# Reading an antibody interface on a flavodoxin

The target was a flavodoxin from Coriobacteriales, a member of a family of small electron-carrying proteins. The site lay mainly on its C-terminal helix, with a neighbouring helix and nearby loops alongside.

Target sequence: MAKALVAYFSASGTTKRVAKRLAKAAGADLFRIEPEVPYTSADLNWRDRQSRTTKEKNDHSIRLALKGAVLDVSGYDVVYVGFPIWWYTSPNIVNTFLESADFSGKTIVPFATSGGNNAAASSCDLTPSAPGAQGEPGVFLNGATDARLVKLVQQYA

The binder was an antibody Fv, numbered here sequentially along each chain.

Starting design: VH: EVQLVESGGGLVQPGGSLRLSCAASGFTLSSYAMHWVRQAPGKGLEWVASIYTFRGLTYYADSVKGRFTISADTSKNTAYLQMNSLRAEDTAVYYCAREIIEGFDLGGFDYWGQGTLVTVSS VL: DIQMTQSPSSLSASVGDRVTITCRASQSISNYLAWYQQKPGKAPKLLIYSASTLQSGVPSRFSGSRSGTDFTLTISSLQPEDFATYYCQQDDKFPFTFGQGTKVEIK

Co-folded model of the target and the binder:
Amino acid sequence: MAKALVAYFSASGTTKRVAKRLAKAAGADLFRIEPEVPYTSADLNWRDRQSRTTKEKNDHSIRLALKGAVLDVSGYDVVYVGFPIWWYTSPNIVNTFLESADFSGKTIVPFATSGGNNAAASSCDLTPSAPGAQGEPGVFLNGATDARLVKLVQQYA
Amino acid sequence: EVQLVESGGGLVQPGGSLRLSCAASGFTLSSYAMHWVRQAPGKGLEWVASIYTFRGLTYYADSVKGRFTISADTSKNTAYLQMNSLRAEDTAVYYCAREIIEGFDLGGFDYWGQGTLVTVSS
Amino acid sequence: DIQMTQSPSSLSASVGDRVTITCRASQSISNYLAWYQQKPGKAPKLLIYSASTLQSGVPSRFSGSRSGTDFTLTISSLQPEDFATYYCQQDDKFPFTFGQGTKVEIK
Repeated sequence: MAKALVAYFSASGTTKRVAKRLAKAAGADLFRIEPEVPYTSADLNWRDRQSRTTKEKNDHSIRLALKGAVLDVSGYDVVYVGFPIWWYTSPNIVNTFLESADFSGKTIVPFATSGGNNAAASSCDLTPSAPGAQGEPGVFLNGATDARLVKLVQQYA
Repeated sequence: EVQLVESGGGLVQPGGSLRLSCAASGFTLSSYAMHWVRQAPGKGLEWVASIYTFRGLTYYADSVKGRFTISADTSKNTAYLQMNSLRAEDTAVYYCAREIIEGFDLGGFDYWGQGTLVTVSS
Repeated sequence: DIQMTQSPSSLSASVGDRVTITCRASQSISNYLAWYQQKPGKAPKLLIYSASTLQSGVPSRFSGSRSGTDFTLTISSLQPEDFATYYCQQDDKFPFTFGQGTKVEIK
């Protein structure tokens, strides 16, 4: 039986709510990805060309420090990685998380919420930040039903 | 070749019990979700129960909750439907079916057994 | 529970005809809809899943589409083996539910 982790970054709470339900369906441990310096409302202002998130979107090499100790991922076979879609892509903090530990040999299943769709979610390629991992196409889980969550879990069991 | 074979149907009095079996071959049951669907004579299809085998998560139609139990025995590659407190309206052909698990969360039941008839009558 | 309403309940058609069957969901089910064909005395056979994805081995004359909560199964040129009863099924939310069926008969 595969041991699973649900790791997620959430700014507005939407991803958090889905991640909790997914972890319950999977019987998975739950881990919140948090930046050391939290995002403020000003940081999230998409109309401000100088906002933190606009700068991060325009430079995908930016890496944000994580809050807290590095998670020991050695016991997991499948890692669901959840995030809101920002500007049709994943937030850079997700790359920081994947680069913080050794995910080689593990299956990485991205899931996305908020302003995206399945095409945008499936285009989020996180495998460069997790060398040796088996990256799966991302899935869009905004409004996902319990049936959809259990099907996803069964697929990767 | 994927095959599903139901057995265990028959004639039973109201209030009685039956256990249906769904023997799977050509795939590993523990890797799939399995479903029971029934069809009363001359009527349409009605979903009855599902098991998602990864964690043994089970779901039931309201008409059978508390009376029917879906289960799987991975060592025998067989799914079961235990039917208790049977009623006349449970009379139907009972099919087992496998759910597609490849790709995204797609659904659909790609393989079905031939069905087993359950008749509940005095 | 999500009610699936098929129309028509039956239709008569000739070989070569274009046949359209519709299924309406009582609430949004996204693309989580499957179509099945069933011949008398046989188990259902999957034709279409995810509203529009053709199952392996199913002829290309079958297609599925979605507009909101309305779903359509089309047979572009009816063949003798296509005379059967067709069911839609939603698999977005428990309980999974089927439409009442559409019988396609020889005219």

All structures and binding outcomes were computed, not measured. Each mutant was built on the best design so far and compared with it.

## 1. Heavy-chain Ser31His and Tyr59Phe

The first mutant combined heavy-chain Ser31His and Tyr59Phe, and the predicted outcome was a steep decline. Ser31, in CDR-H1, had made a backbone hydrogen bond to the target's Gln154, while Tyr59, in CDR-H2, only grazed its Val150. The mutant had no reliable pose, so neither the added ring nor the lost hydroxyl could be singled out. The starting design stayed.

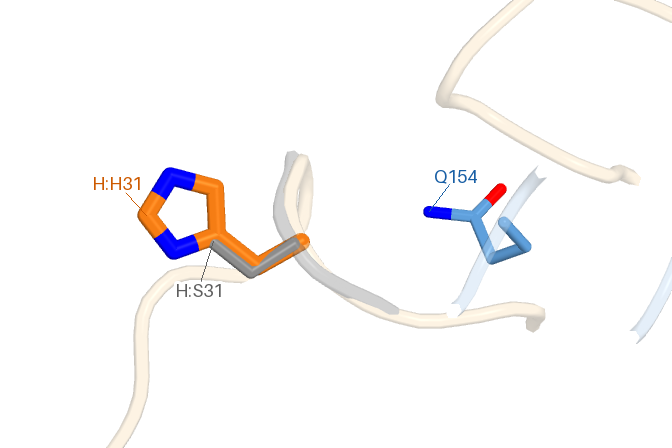
Heavy-chain Ser31His by target Gln154, overlaid on the earlier pose, with the old side chain gray, the new one orange and target residues blue. In every panel, a dashed line is a polar contact in that particular model; only those that persist from model to model count as bonds in the text.

## 2. Heavy-chain Ile101Arg and light-chain Asp92Asn

After heavy-chain Ile101Arg and light-chain Asp92Asn, predicted binding improved. In CDR-H3, Ile101 had rested against the target's Gln154 and Gln155; arginine still lay against Gln155 and also hydrogen-bonded to its backbone. That chemistry made sense, since carbonyls near a helix's C-terminal end welcome a positive donor. In CDR-L3, Asn92 preserved the backbone bond to target Thr145.

Elsewhere, heavy-chain Arg55 gained a bond to the backbone of target Lys24, and light-chain Asp91 lost its backbone bond to target Lys151. Neither swap could take sole credit, and both were carried forward.

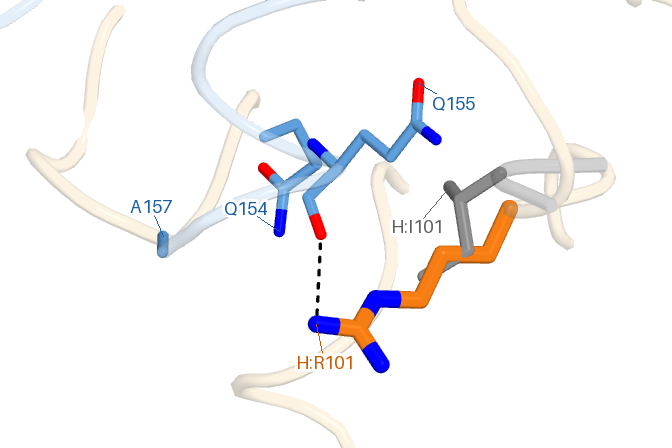
Heavy-chain Ile101Arg with target Gln154, Gln155 and Ala157.

## 3. Heavy-chain Tyr32Phe

The heavy-chain Tyr32Phe mutant probably bound about as strongly, by prediction. Either ring at this CDR-H1 position merely brushed the target's Gln154, so the hydroxyl apparently contributed little. Tyrosine was retained.

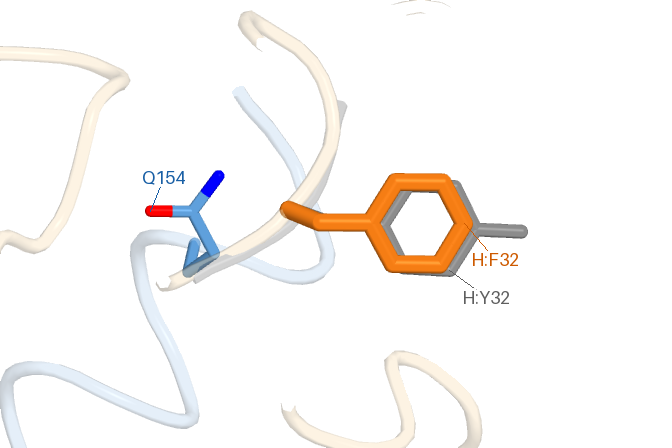
Heavy-chain Tyr32Phe beside target Gln154.

## 4. Heavy-chain Ser30Asn and Arg101Lys

With heavy-chain Ser30Asn and Arg101Lys, the modelled grip neither tightened nor loosened. Position 30 remained at the fringe of target Gln154. Lys101 packed against target Gln155 without arginine's hydrogen bond, while heavy-chain Asp105 gained a salt bridge to target Arg148. The gain may have offset the loss, or the retained positive charge may have sufficed. Neither swap was kept.

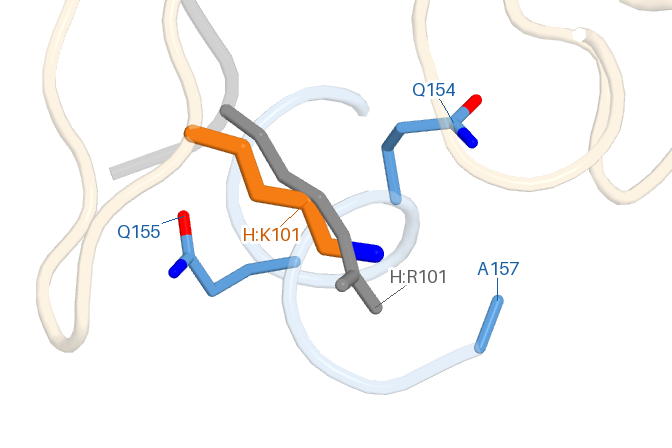
Heavy-chain Arg101Lys with target Gln154, Gln155 and Ala157.

## 5. Heavy-chain Tyr52Ser and Gly103Pro

Heavy-chain Tyr52Ser with Gly103Pro was predicted to make a much worse binder. Tyr52, in CDR-H2, had spread across the target's Val150, Lys151 and Gln154, a surface too broad for serine. Gly103 had scarcely reached target Gln155, but proline could have constrained CDR-H3. Either might explain why no dependable pose emerged, and both were dropped.

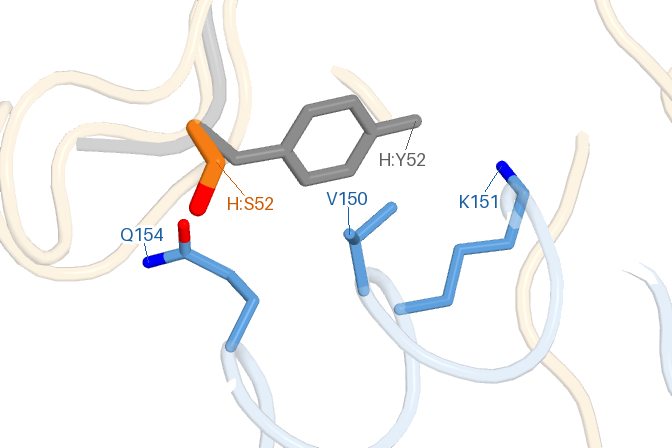
Heavy-chain Tyr52Ser overlaid on the earlier pose, with target Val150, Lys151 and Gln154.

## 6. Heavy-chain Phe54Glu and Arg101Leu

Together, heavy-chain Phe54Glu and Arg101Leu sharply decreased predicted affinity. Phe54, in CDR-H2, had nestled among the target's Ala25, Ala26, Val153, Gln154 and Ala157, a largely nonpolar patch where a carboxylate would be costly to bury. Leucine at 101 also could not supply arginine's bond to target Gln155. With no trustworthy pose, the blame could not be divided, and the pair was discarded.

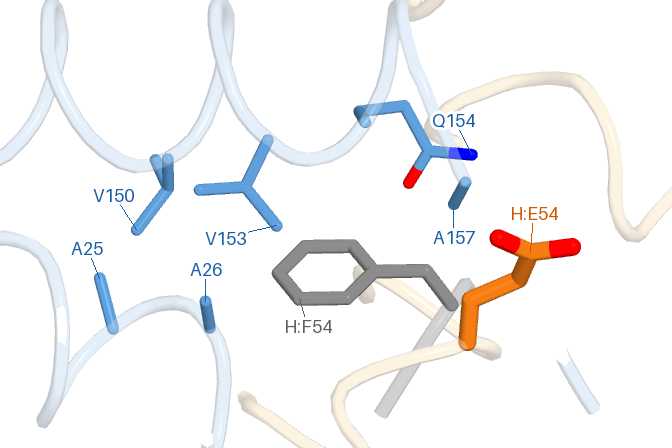
Heavy-chain Phe54Glu overlaid on the earlier pose, with target Ala25, Ala26, Val153 and Ala157.

## 7. Heavy-chain Phe54Leu

Heavy-chain Phe54Leu was made alone, and the computed outcome was essentially no change. Leucine no longer reached target Ala25 and Ala26, but kept the packing on Val153 and Ala157 and the backbone bond to Gln154. Heavy-chain Phe104 also picked up target Pro137. The patch seemed to need a hydrophobic group, though not necessarily a ring. Phe54 stayed.

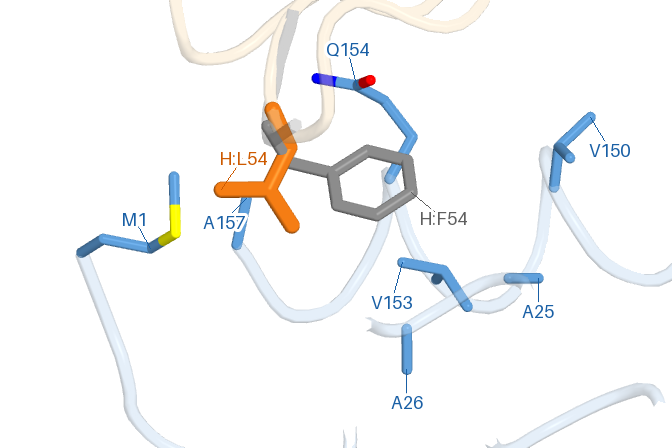
Heavy-chain Phe54Leu with target Ala25, Ala26, Val153, Gln154 and Ala157.

## 8. Heavy-chain Glu99Val

After heavy-chain Glu99Val, predicted binding deteriorated badly. This CDR-H3 glutamate had packed against the target's Lys151 and formed a salt bridge with it. Valine offered neither the charge nor the reach, and the mutant could not be placed with confidence. As a lone swap, it argued that Lys151 needed this acidic partner, which was retained.

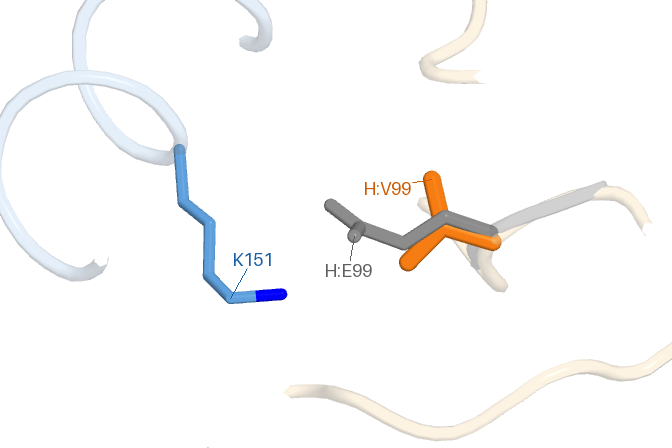
Heavy-chain Glu99Val overlaid on the earlier pose, with target Lys151.

## 9. Heavy-chain Tyr52Val

The heavy-chain Tyr52Val mutant was expected to bind far less strongly. It gave no convincing pose, this time with Gly103 untouched. Valine, though hydrophobic, was presumably too short to replace a ring spanning target Val150, Lys151 and Gln154. Both small replacements for Tyr52 had now appeared in poor mutants, and the tyrosine remained.

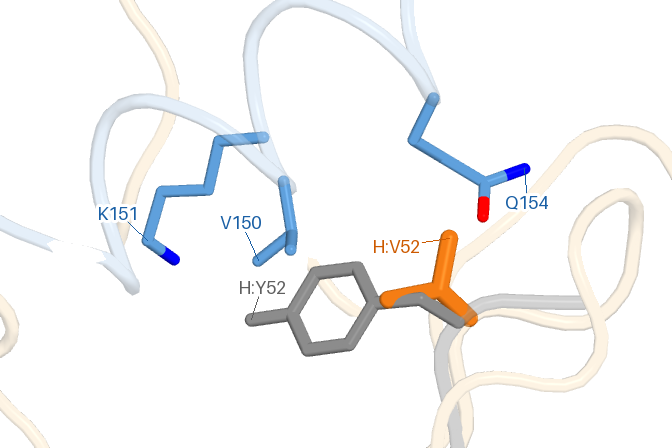
Heavy-chain Tyr52Val overlaid on the earlier pose, with target Val150, Lys151 and Gln154.

## 10. Light-chain Tyr32Phe

With light-chain Tyr32Phe, the predicted grip held about steady. Phenylalanine in CDR-L1 lay against the target's Arg148 as tyrosine had, and heavy-chain Phe104 again gained contact with target Pro137. Aromatic faces suit arginine, so the ring probably mattered more than its hydroxyl. The swap was not adopted.

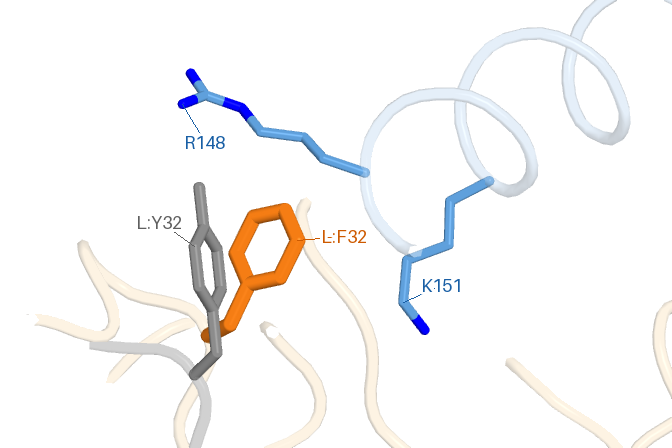
Light-chain Tyr32Phe with target Arg148 and Lys151.

## 11. Light-chain Phe94Ile and Phe96Gln

Light-chain Phe94Ile with Phe96Gln came out as a far worse predicted binder. Both CDR-L3 rings had covered the target's Ala147, with Phe94 extending to Val150. A smaller hydrophobe and a polar amide plausibly left that nonpolar surface poorly covered, but the pose was unreliable and the swaps were not separated. Both rings stayed.

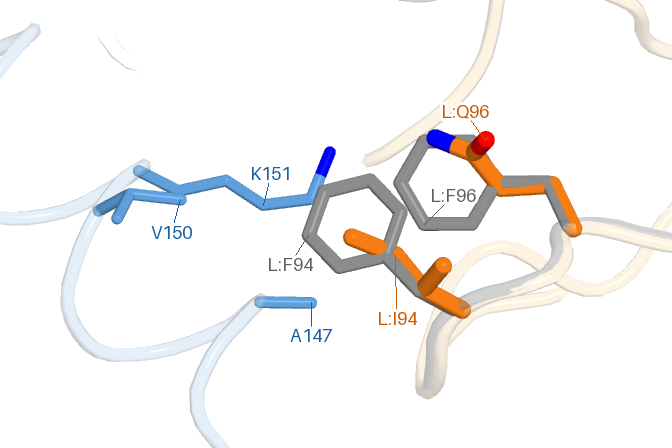
Light-chain Phe94Ile and Phe96Gln overlaid on the earlier pose, with target Ala147, Val150 and Lys151.

## 12. Heavy-chain Ser31Lys and light-chain Phe96Tyr

Heavy-chain Ser31Lys and light-chain Phe96Tyr together left computed affinity about the same. Lys31 kept the backbone bond to target Gln154, an interaction needing no particular side chain. Tyr96 still covered target Ala147 and added a hydrogen bond to Lys151. Heavy-chain Arg101 gained a bond to the backbone of target Ala157, while heavy-chain Glu99 lost its packing on Lys151. The extra bonds brought no net predicted benefit, and neither swap was kept.

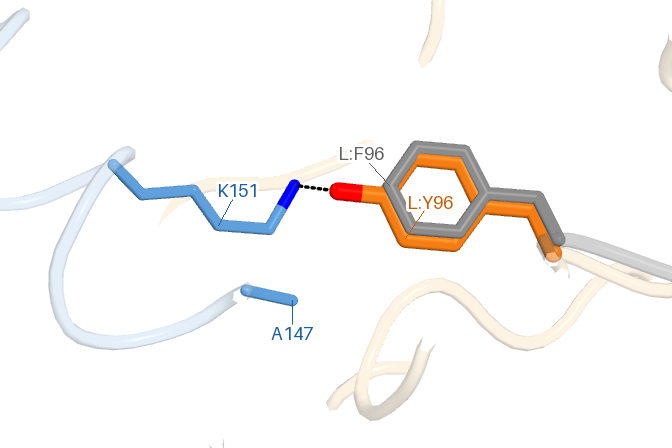
Light-chain Phe96Tyr with target Ala147 and Lys151.

## 13. Light-chain Asn92Lys

The next swap was light-chain Asn92Lys, and the predicted result was a large decline. Aspartate and asparagine had both supported a backbone bond to target Thr145, whereas lysine yielded no credible pose. A backbone contact alone did not explain this; perhaps a long, positive side chain was unwelcome near target Arg148. Asn92 was retained.

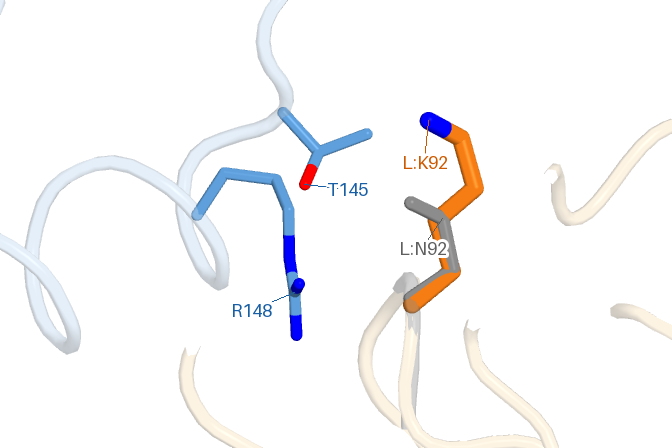
Light-chain Asn92Lys overlaid on the earlier pose, with target Thr145 and Arg148.

## 14. Heavy-chain Ala33Thr

Following heavy-chain Ala33Thr, modelled binding worsened greatly. Both residues at this CDR-H1 position only skimmed target Gln154. However, heavy-chain Tyr52 lost its packing on Gln154, and light-chain Phe94 lost target Val150. The branched threonine may have nudged neighbouring rings out of register, so the damage looked indirect. Alanine stayed.

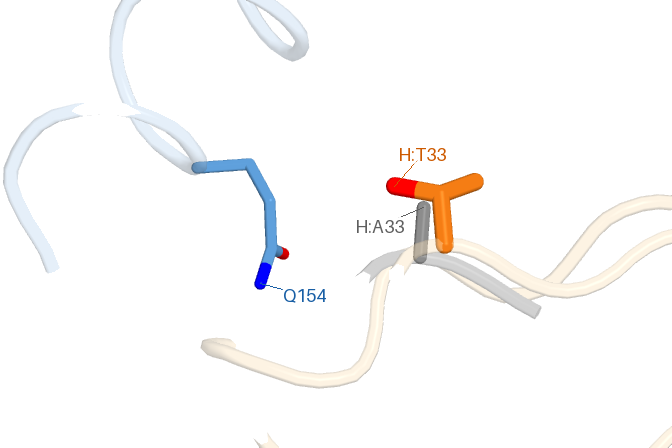
Heavy-chain Ala33Thr beside target Gln154.

## 15. Heavy-chain Phe104Thr

The heavy-chain Phe104Thr mutant was predicted to bind more strongly. In the best design so far, this CDR-H3 phenylalanine had contacted the target's Val139, Leu141, Arg148 and Leu152, with a backbone bond to Gln155. Threonine kept only the packing on Val139, so the contacts did not explain the gain. Possibly the smaller residue let the loop settle more comfortably. The swap was carried forward.

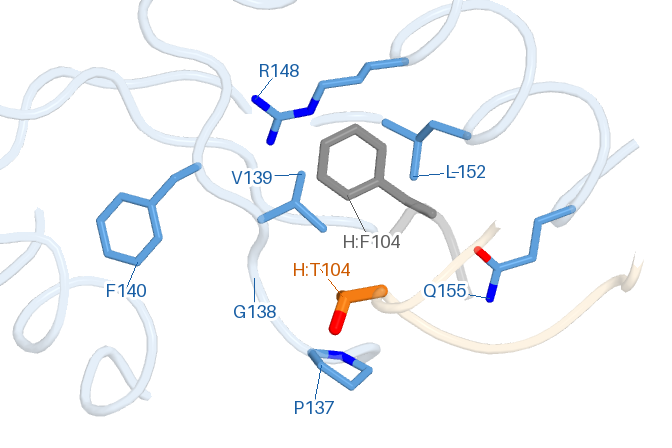
Heavy-chain Phe104Thr with target Val139, Arg148, Leu152 and Gln155.

## 16. Heavy-chain Leu57Lys

With heavy-chain Leu57Lys, the predicted grip loosened drastically. Leu57, in CDR-H2, had made only glancing contact with target Ala25 and Val150, too little to account for the loss of a dependable pose. A charge beside that nonpolar surface, or a disturbed loop, might have been responsible. Leucine was kept.

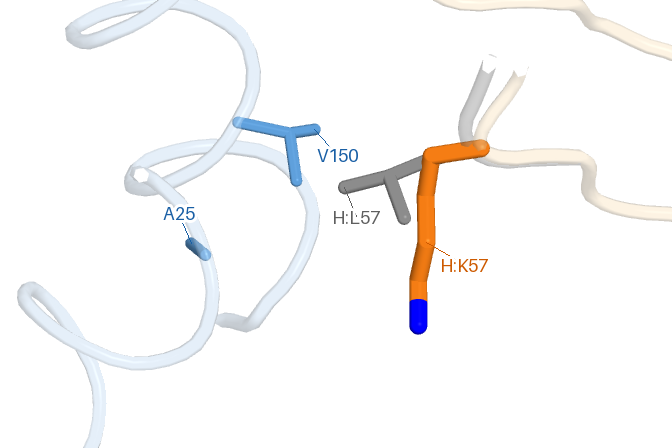
Heavy-chain Leu57Lys overlaid on the earlier pose, with target Ala25 and Val150.

## 17. Heavy-chain Leu106Ile and light-chain Tyr32Arg

Heavy-chain Leu106Ile with light-chain Tyr32Arg was computed to be a much poorer binder. Leu106, in CDR-H3, had lain against target Lys151, and Tyr32 against target Arg148. Arginine facing arginine suggested repulsion, although isoleucine's different branching could also have spoiled the fit. The pose was too uncertain to distinguish them, and both swaps were dropped.

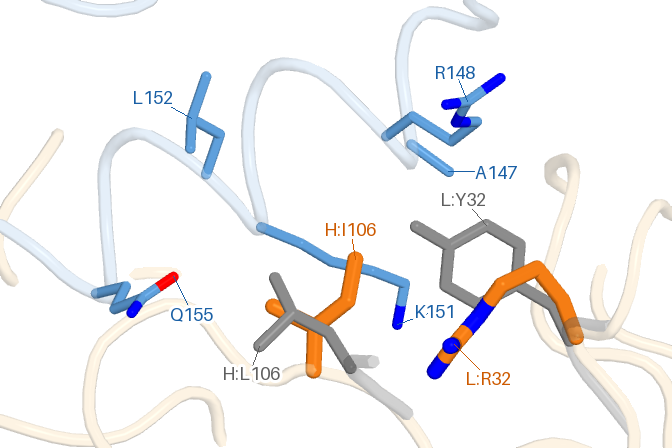
Heavy-chain Leu106Ile and light-chain Tyr32Arg overlaid on the earlier pose, with target Arg148 and Lys151.

## What this target wants

The best design overall was mutant 15, carrying heavy-chain Ile101Arg and Phe104Thr and light-chain Asp92Asn. Its predicted binding was far better than the starting design's, with moderate confidence in the modelled interface.

Final design: VH: EVQLVESGGGLVQPGGSLRLSCAASGFTLSSYAMHWVRQAPGKGLEWVASIYTFRGLTYYADSVKGRFTISADTSKNTAYLQMNSLRAEDTAVYYCAREIREGTDLGGFDYWGQGTLVTVSS VL: DIQMTQSPSSLSASVGDRVTITCRASQSISNYLAWYQQKPGKAPKLLIYSASTLQSGVPSRFSGSRSGTDFTLTISSLQPEDFATYYCQQDNKFPFTFGQGTKVEIK

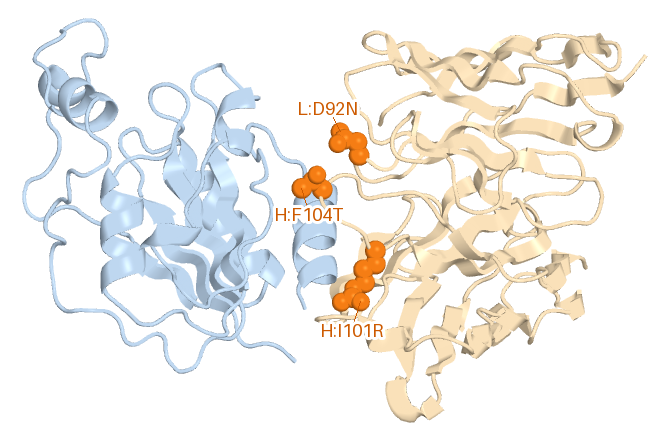
The final complex, with the target pale blue, the binder pale orange and side chains differing from the start as orange spheres.

The predictions favored a binder centred on the target's Lys151 and Gln154. Lys151 was paired with acids at heavy-chain 99 and light-chain 91, and flanked by heavy-chain Leu106. Gln154 was hydrogen-bonded by heavy-chain Thr53 and through backbone contacts with heavy-chain 31 and 54.

Around these, the models favored a large ring at heavy-chain 52, phenylalanine or leucine at heavy-chain 54, and aromatics at light-chain 32, 94 and 96 to cover target Arg148, Ala147 and Val150. Arginine or lysine suited heavy-chain 101 at the helix end, asparagine suited light-chain 92, and threonine did better than phenylalanine at heavy-chain 104.

The predictions argued against removing the acid at heavy-chain 99, shrinking heavy-chain 52, enlarging heavy-chain 33, or putting lysine at heavy-chain 57 or light-chain 92. Paired swaps suggested, less firmly, avoiding charge at heavy-chain 54 and light-chain 32. Throughout, more contacts did not reliably mean better predicted binding, and a residue with little direct contact was not necessarily free to change.